# Minibinder edits against a bacterial Holliday junction resolvase

The binder covered a surface of a bacterial Holliday junction resolvase where beta strands and neighbouring loops presented hydrophobic side chains, bordered by polar and charged ones. Every structure and every effect on binding described here was computed rather than measured.

Target sequence: MAKGNYYKYKTKKFFEEQGYSVDFLERTYRVYAKGKLIPVKKDVFASDVLAMGNGEIIFVQVKGGKSTTGINIKKAIEEFNKYPFPDYVKRIIVIWRERAREPELLEVNNETLNTTTGNT

Starting binder: MSEEERRRRIYELLEFLLKELPKLYGESYPEEALRRRIRSWYRRLQRAFFGTDAEPSDEEVEYILEELRR

Backbone model:
Amino acid sequence: MAKGNYYKYKTKKFFEEQGYSVDFLERTYRVYAKGKLIPVKKDVFASDVLAMGNGEIIFVQVKGGKSTTGINIKKAIEEFNKYPFPDYVKRIIVIWRERAREPELLEVNNETLNTTTGNT
Amino acid sequence: MSEEERRRRIYELLEFLLKELPKLYGESYPEEALRRRIRSWYRRLQRAFFGTDAEPSDEEVEYILEELRR
Repeated sequence: MAKGNYYKYKTKKFFEEQGYSVDFLERTYRVYAKGKLIPVKKDVFASDVLAMGNGEIIFVQVKGGKSTTGINIKKAIEEFNKYPFPDYVKRIIVIWRERAREPELLEVNNETLNTTTGNT
Repeated sequence: MSEEERRRRIYELLEFLLKELPKLYGESYPEEALRRRIRSWYRRLQRAFFGTDAEPSDEEVEYILEELRR
């Protein structure tokens, strides 16, 4: 089984235990190229998981195993910033360190983008 | 937050979420599957913002489907 699915399922369980309804946004579909149907995985809105509940809507990227490096986390932040997310949703990077039973949560805020215009 | 603003956010989020589905699944994506996704997400968003599980009307589902086809 692919290890990426393992961390997504751990993340799903983590949010469901806190009362969220969870859906997966990363999907495999087929693209016709070079005369063949080729399977391709695609993220919706740079996200693996959508968690909905508790008055919140959370778009989630999941990092685990080899993908927990600072470079990969920085890239995940940049990917979130490519989309015009409504300002009332949360964007969280869930990081599963090796052998960790609890994930590390990194919330991506618009504060970096919005702090230069706070005078009006 | 007012009930009107919560409802507006639900429609905004549904449009935001659903705009990419035809691109991901291609033009042959079954319309019935889209209707199920709309109803499922609508229900979950209702719970998230109102604390209740409300089903969308058939009219609401059709409105959302029309927005996806623009």

The binder's first helix lay along target Tyr88, Ile57, Phe59 and Phe45, reaching Arg27. Its second helix crossed target Met52, between Ser21 and Asp23 on one side and Gly55 on the other. Each mutant was made from the working design, the best so far, and compared with it. Edits were carried forward only where stated.

## 1. E12L and E20V

Together, E12L and E20V were predicted to impair binding. Binder Glu12 had hydrogen-bonded to target Tyr88 and packed against it, whereas leucine only grazed it. Val20 still met target Phe45, as glutamate had. The weakened Tyr88 contact was a plausible cause, but the edits were not separated.

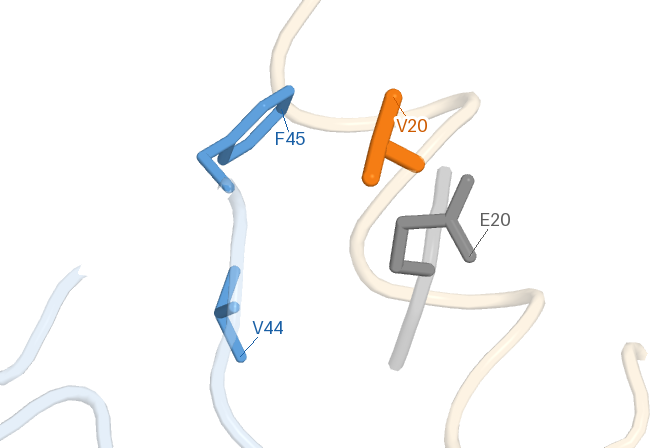
E20V near target Val44 and Phe45, with the old side chain gray, the new one orange and target residues blue. Dashes in these pictures mark polar contacts in a single prediction; the text goes by what most predictions agree on, which may be fewer bonds.

## 2. R9L

With R9L, predicted affinity decreased. Binder Arg9 had rested against target Tyr88, an aromatic partner that can suit arginine's long chain and flat, charged tip. The mutant could not be placed reliably, so what leucine did there remained unknown.

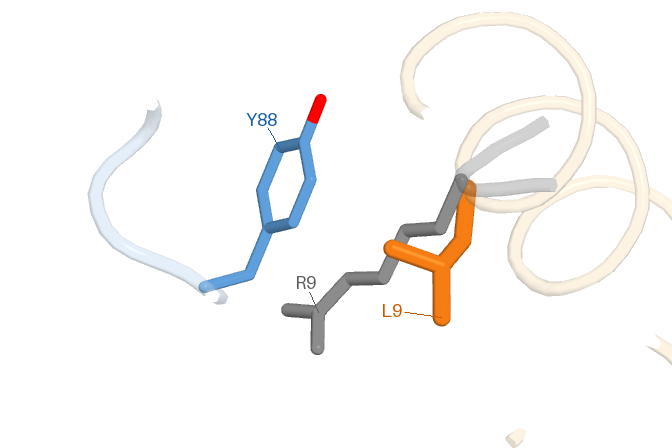
R9L beside target Tyr88.

## 3. L13Q

L13Q was predicted to impair binding severely. Binder Leu13 had sat against target Ile57 and Tyr88. No dependable pose emerged, but a polar amide would probably have lacked hydrogen-bond partners in these largely hydrophobic surroundings.

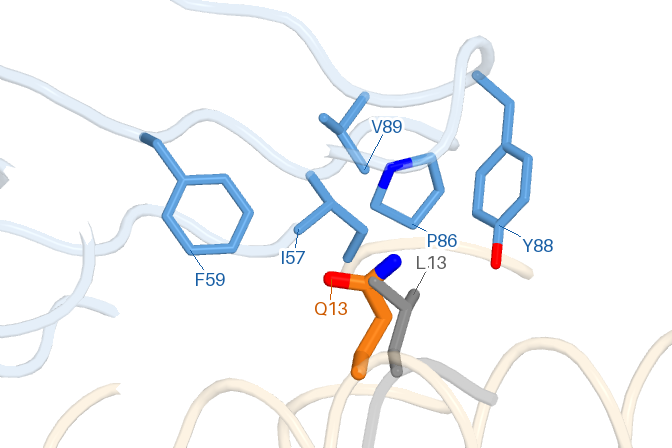
L13Q, overlaid on the earlier design's pose, with target Ile57, Phe59, Pro86, Tyr88 and Val89.

## 4. R9Y

R9Y decreased predicted affinity. Tyrosine might in principle have stacked on target Tyr88 in place of binder Arg9, but the pose was uncertain. With R9L, this suggested that neither hydrophobicity nor an aromatic ring was enough to replace arginine.

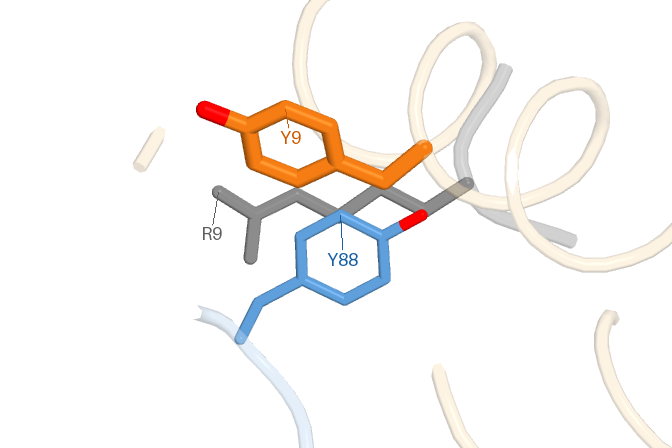
R9Y next to target Tyr88.

## 5. L17A and R44A

The pair L17A and R44A was predicted to impair binding. Binder Leu17 had touched target Leu50 and Phe59. Binder Arg44 had hydrogen-bonded to target Ser21, formed a salt bridge with Asp23 and lain against Met52. Alanine lacks the reach and polarity for these roles, though without a reliable pose or single edits the cost could not be assigned.

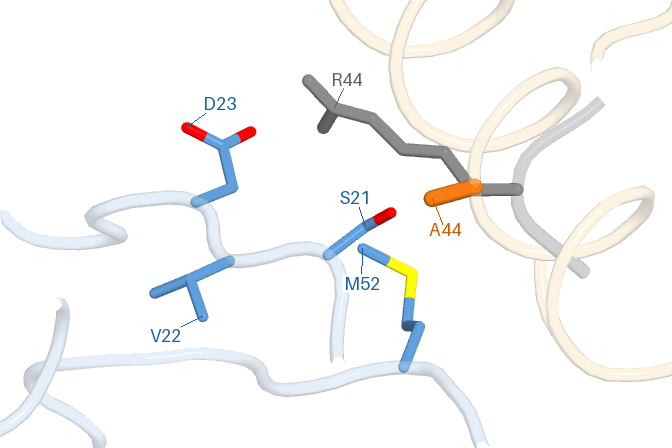
R44A with target Ser21, Val22, Asp23 and Met52.

## 6. E12S

Predicted affinity decreased with E12S. Serine kept a hydrogen bond to target Tyr88 but lost glutamate's packing against it. The hydrogen bond alone therefore seemed insufficient, although contacts also shifted elsewhere, with binder Leu45 leaving target Met52.

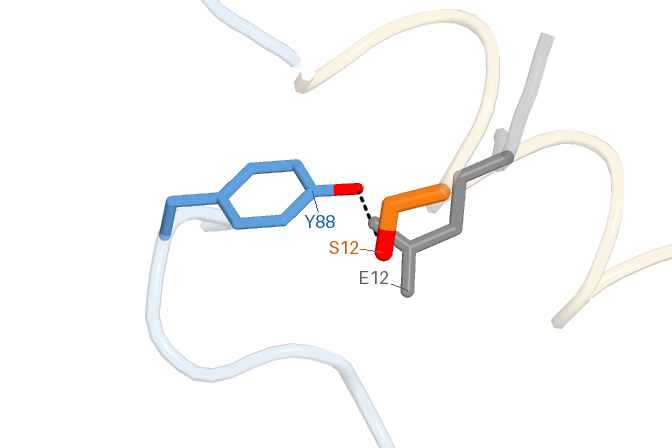
E12S beside target Tyr88.

## 7. L13I and L45A

Combining L13I with L45A was predicted to impair binding, and left the pose in doubt. Both binder leucines had contacted target Ile57, with Leu13 also on Tyr88 and Leu45 on Met52. Isoleucine branches closer to the backbone and alanine is much smaller, so either could have loosened the hydrophobic fit.

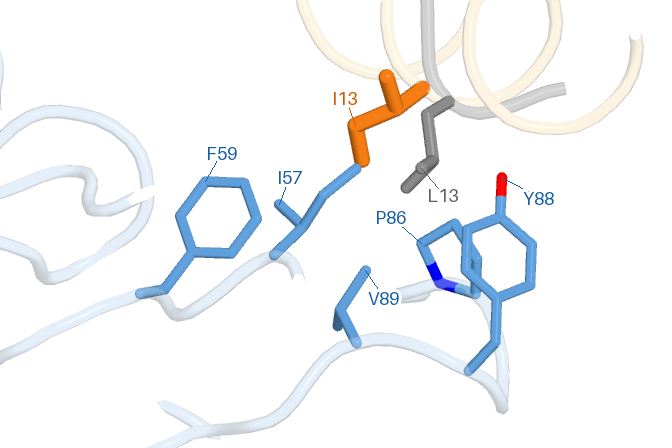
L13I among target Ile57, Phe59, Pro86, Tyr88 and Val89.

## 8. R44H and A48L

R44H with A48L sharply decreased predicted affinity, and no trustworthy pose was found. Histidine, shorter and usually neutral, was unlikely to reproduce binder Arg44's bonds to target Ser21 and Asp23. Binder Ala48 had nestled against target Met52 and Gly53, making a backbone hydrogen bond to Gly55, so leucine may have crowded that spot. Either edit could have been responsible.

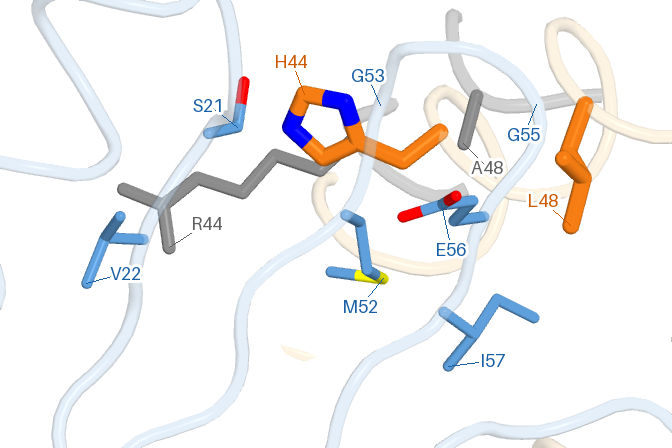
R44H and A48L with target Ser21, Val22, Met52, Gly53, Gly55, Glu56 and Ile57.

## 9. R9I and E20Y

R9I and E20Y left predicted affinity about the same. Binder Ile9 kept contact with target Tyr88, while Tyr20 extended beyond target Phe45 to Tyr83 and Pro84. Binder Glu12 stopped packing against Tyr88. Gains and losses may have cancelled, so isoleucine alone was not shown to be harmless.

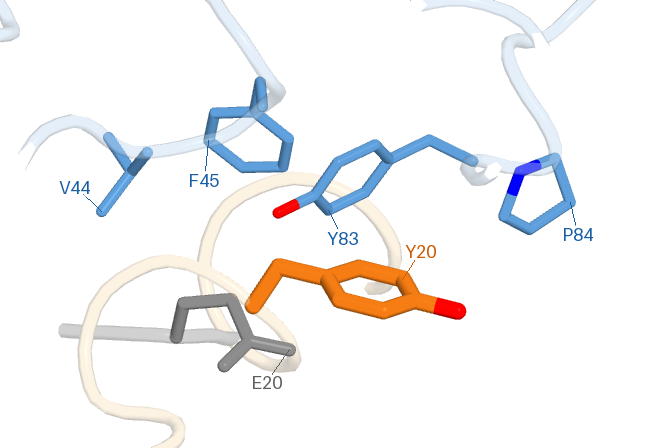
E20Y with target Val44, Phe45, Tyr83 and Pro84.

## 10. Y25R and R37G

Y25R plus R37G made little difference to predicted binding. Binder Tyr25 had leaned on target Arg27, and arginine instead brought a like charge near it. Gly37 gave up binder Arg37's salt bridge to target Asp23, but also ended that residue's own closeness to Arg27. One repulsion may have been traded for another.

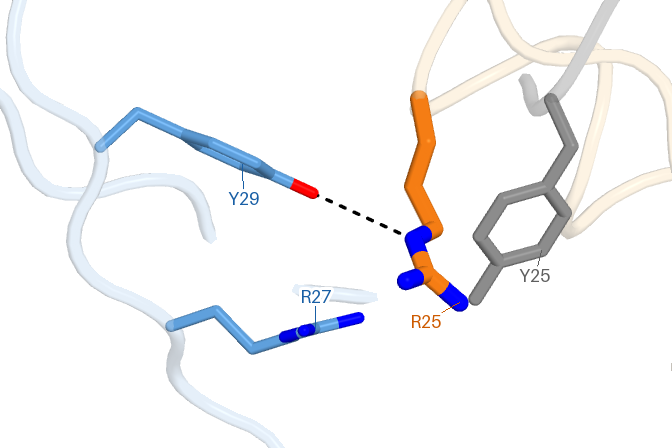
Y25R near target Arg27 and Tyr29, with the old binder overlaid on the new pose.

## 11. L45F

Predicted affinity was essentially unchanged by L45F. Phenylalanine kept leucine's contacts with target Met52 and Ile57 and reached Leu50, while binder Leu13 shifted from target Tyr88 toward Phe59. The site apparently had room for a larger hydrophobic group without rewarding it.

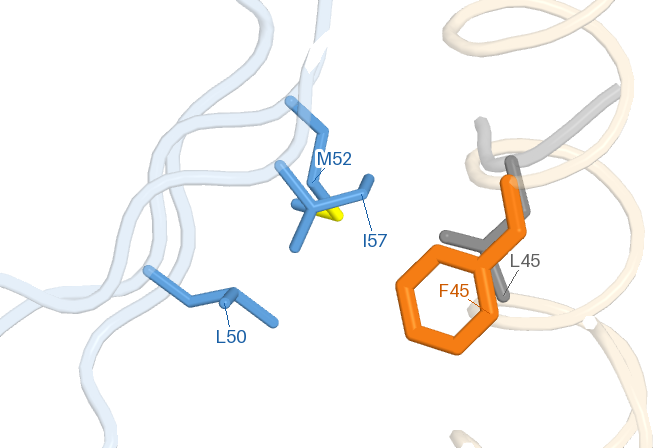
L45F against target Leu50, Met52 and Ile57.

## 12. R37K

R37K was predicted to improve binding and became the working design. Binder Lys37 made no lasting target contact, dropping both the salt bridge to Asp23 and the close approach to Arg27. Relief of repulsion may have outweighed the lost bridge, which would also fit R37G being offset by Y25R. Binder Trp41 gained target Leu50, but that had also happened in poorer mutants.

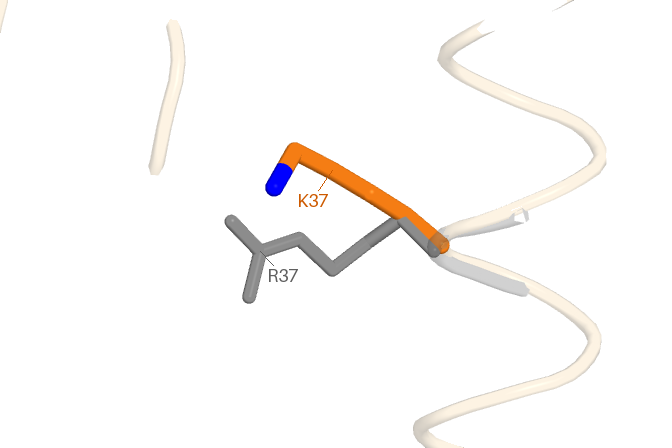
R37K, with the old binder overlaid on the new pose and no target residue near enough to draw.

## 13. L45R

L45R, made with Lys37 in place, was predicted to impair binding greatly. Binder Leu45 had covered target Met52 and Ile57. The mutant's pose was unresolved, but since phenylalanine had been tolerated, burying a charge seemed a likelier problem than size.

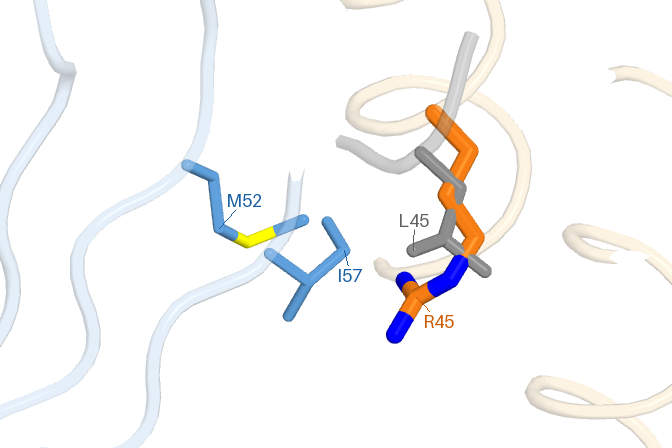
L45R, overlaid on the earlier design's pose, with target Met52 and Ile57.

## 14. Y29M

Y29M increased predicted affinity and joined R37K in the working design. Neither residue at this binder loop position touched the target consistently. Binder Phe49 gained contact with target Glu56, but the contacts offered no clear explanation for the improvement.

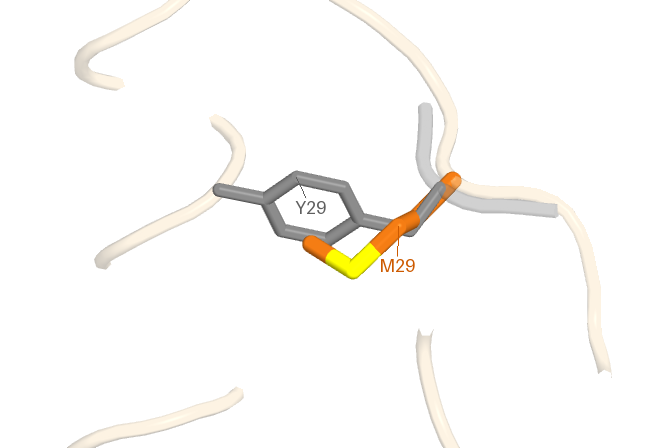
Y29M, with the old binder overlaid on the new pose and no target residue close enough to show.

## 15. E12G and F49P

E12G together with F49P caused a large decrease in predicted affinity. Binder Gly12 lost the hydrogen bond to target Tyr88 and scarcely reached it. Binder Phe49 had spanned target Gly55, Glu56, Ile57 and Tyr88. Proline met Met52 and Ile57, and took over the backbone hydrogen bond to Gly55 from binder Ala48. Both edits withdrew contact from Tyr88 and introduced residues that can destabilize helices, so either may have contributed.

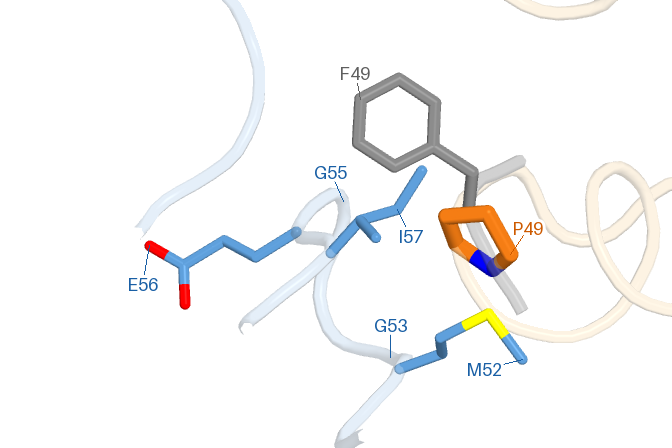
F49P with target Met52, Gly53, Gly55, Glu56 and Ile57, the old binder overlaid on the new pose.

## 16. A48Y

A48Y was predicted to impair binding. Tyrosine kept contact with target Met52, added Glu56 and Ile57, and hydrogen-bonded to the backbone of Gly55 and Glu56. However, binder Ala48's backbone-to-backbone bond with Gly55 was gone. As A48L had also hinted, a small side chain probably let the helix sit close to this loop.

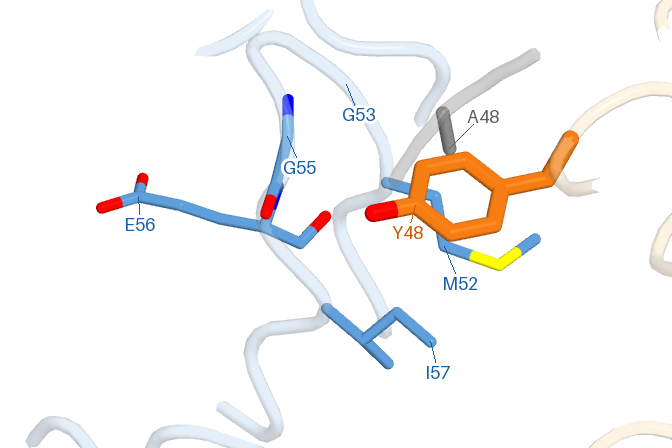
A48Y with target Met52, Gly53, Gly55, Glu56 and Ile57.

## 17. F16M and Y25F

With F16M and Y25F, predicted affinity increased, and both edits were kept. Binder Met16 retained target Phe45, Phe59 and Pro86 while giving up Pro84 and Phe85. Binder Phe25 still lay against target Arg27 without tyrosine's hydroxyl. Flexible methionine may have fitted the aromatic pocket more easily, but neither edit was tested alone.

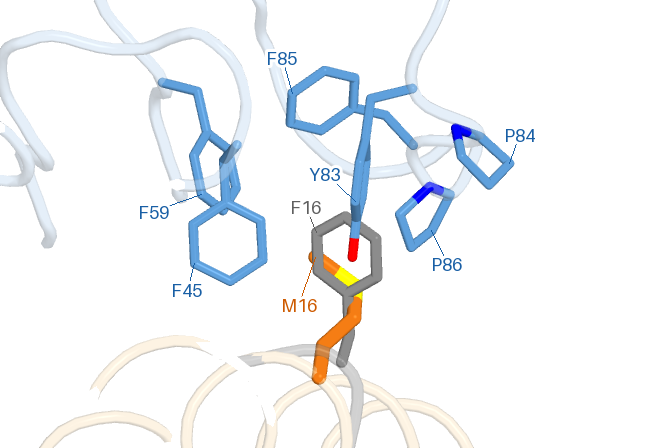
F16M among target Phe45, Phe59, Tyr83, Pro84, Phe85 and Pro86.

## The resulting design

The best design carried F16M, Y25F, Y29M and R37K. Its predicted binding was much better than that of the starting binder, and its interface was modelled with confidence.

Final binder: MSEEERRRRIYELLEMLLKELPKLFGESMPEEALRRKIRSWYRRLQRAFFGTDAEPSDEEVEYILEELRR

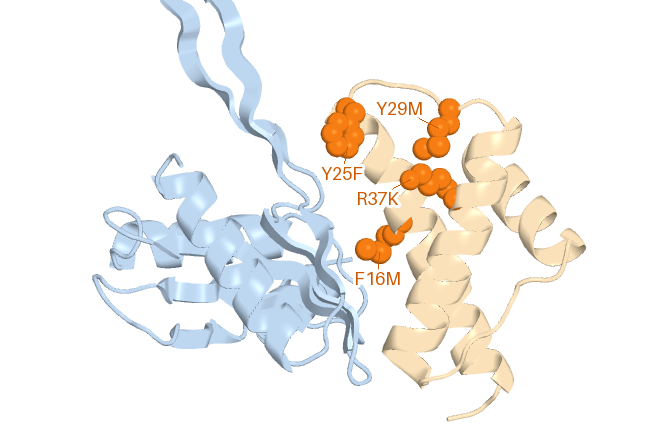
The final complex, with the target pale blue, the binder pale orange and side chains that differ from the start as orange spheres.

## What the predictions favor

The predictions favored a hydrophobic centre over target Met52, Ile57 and Tyr88, supplied by binder Leu13, Leu45 and Phe49. Position 45 also accepted phenylalanine. Arg9 and Glu12 suited target Tyr88, with glutamate offering both packing and a hydrogen bond. Small Ala48 suited the close backbone approach to target Gly55.

Evidence from paired edits was less direct. It supported keeping binder Arg44 for target Ser21 and Asp23, hydrophobic Met16 and Leu17 near target Phe45, and an uncharged ring at position 25 against target Arg27. Lys37 and Met29 were favored without steady target contacts.

The predictions argued against polar or charged residues at binder positions 13 and 45, bulk at 48, shortening Glu12, and probably positive charge close to target Arg27. Extra contacts alone did not reliably increase predicted affinity.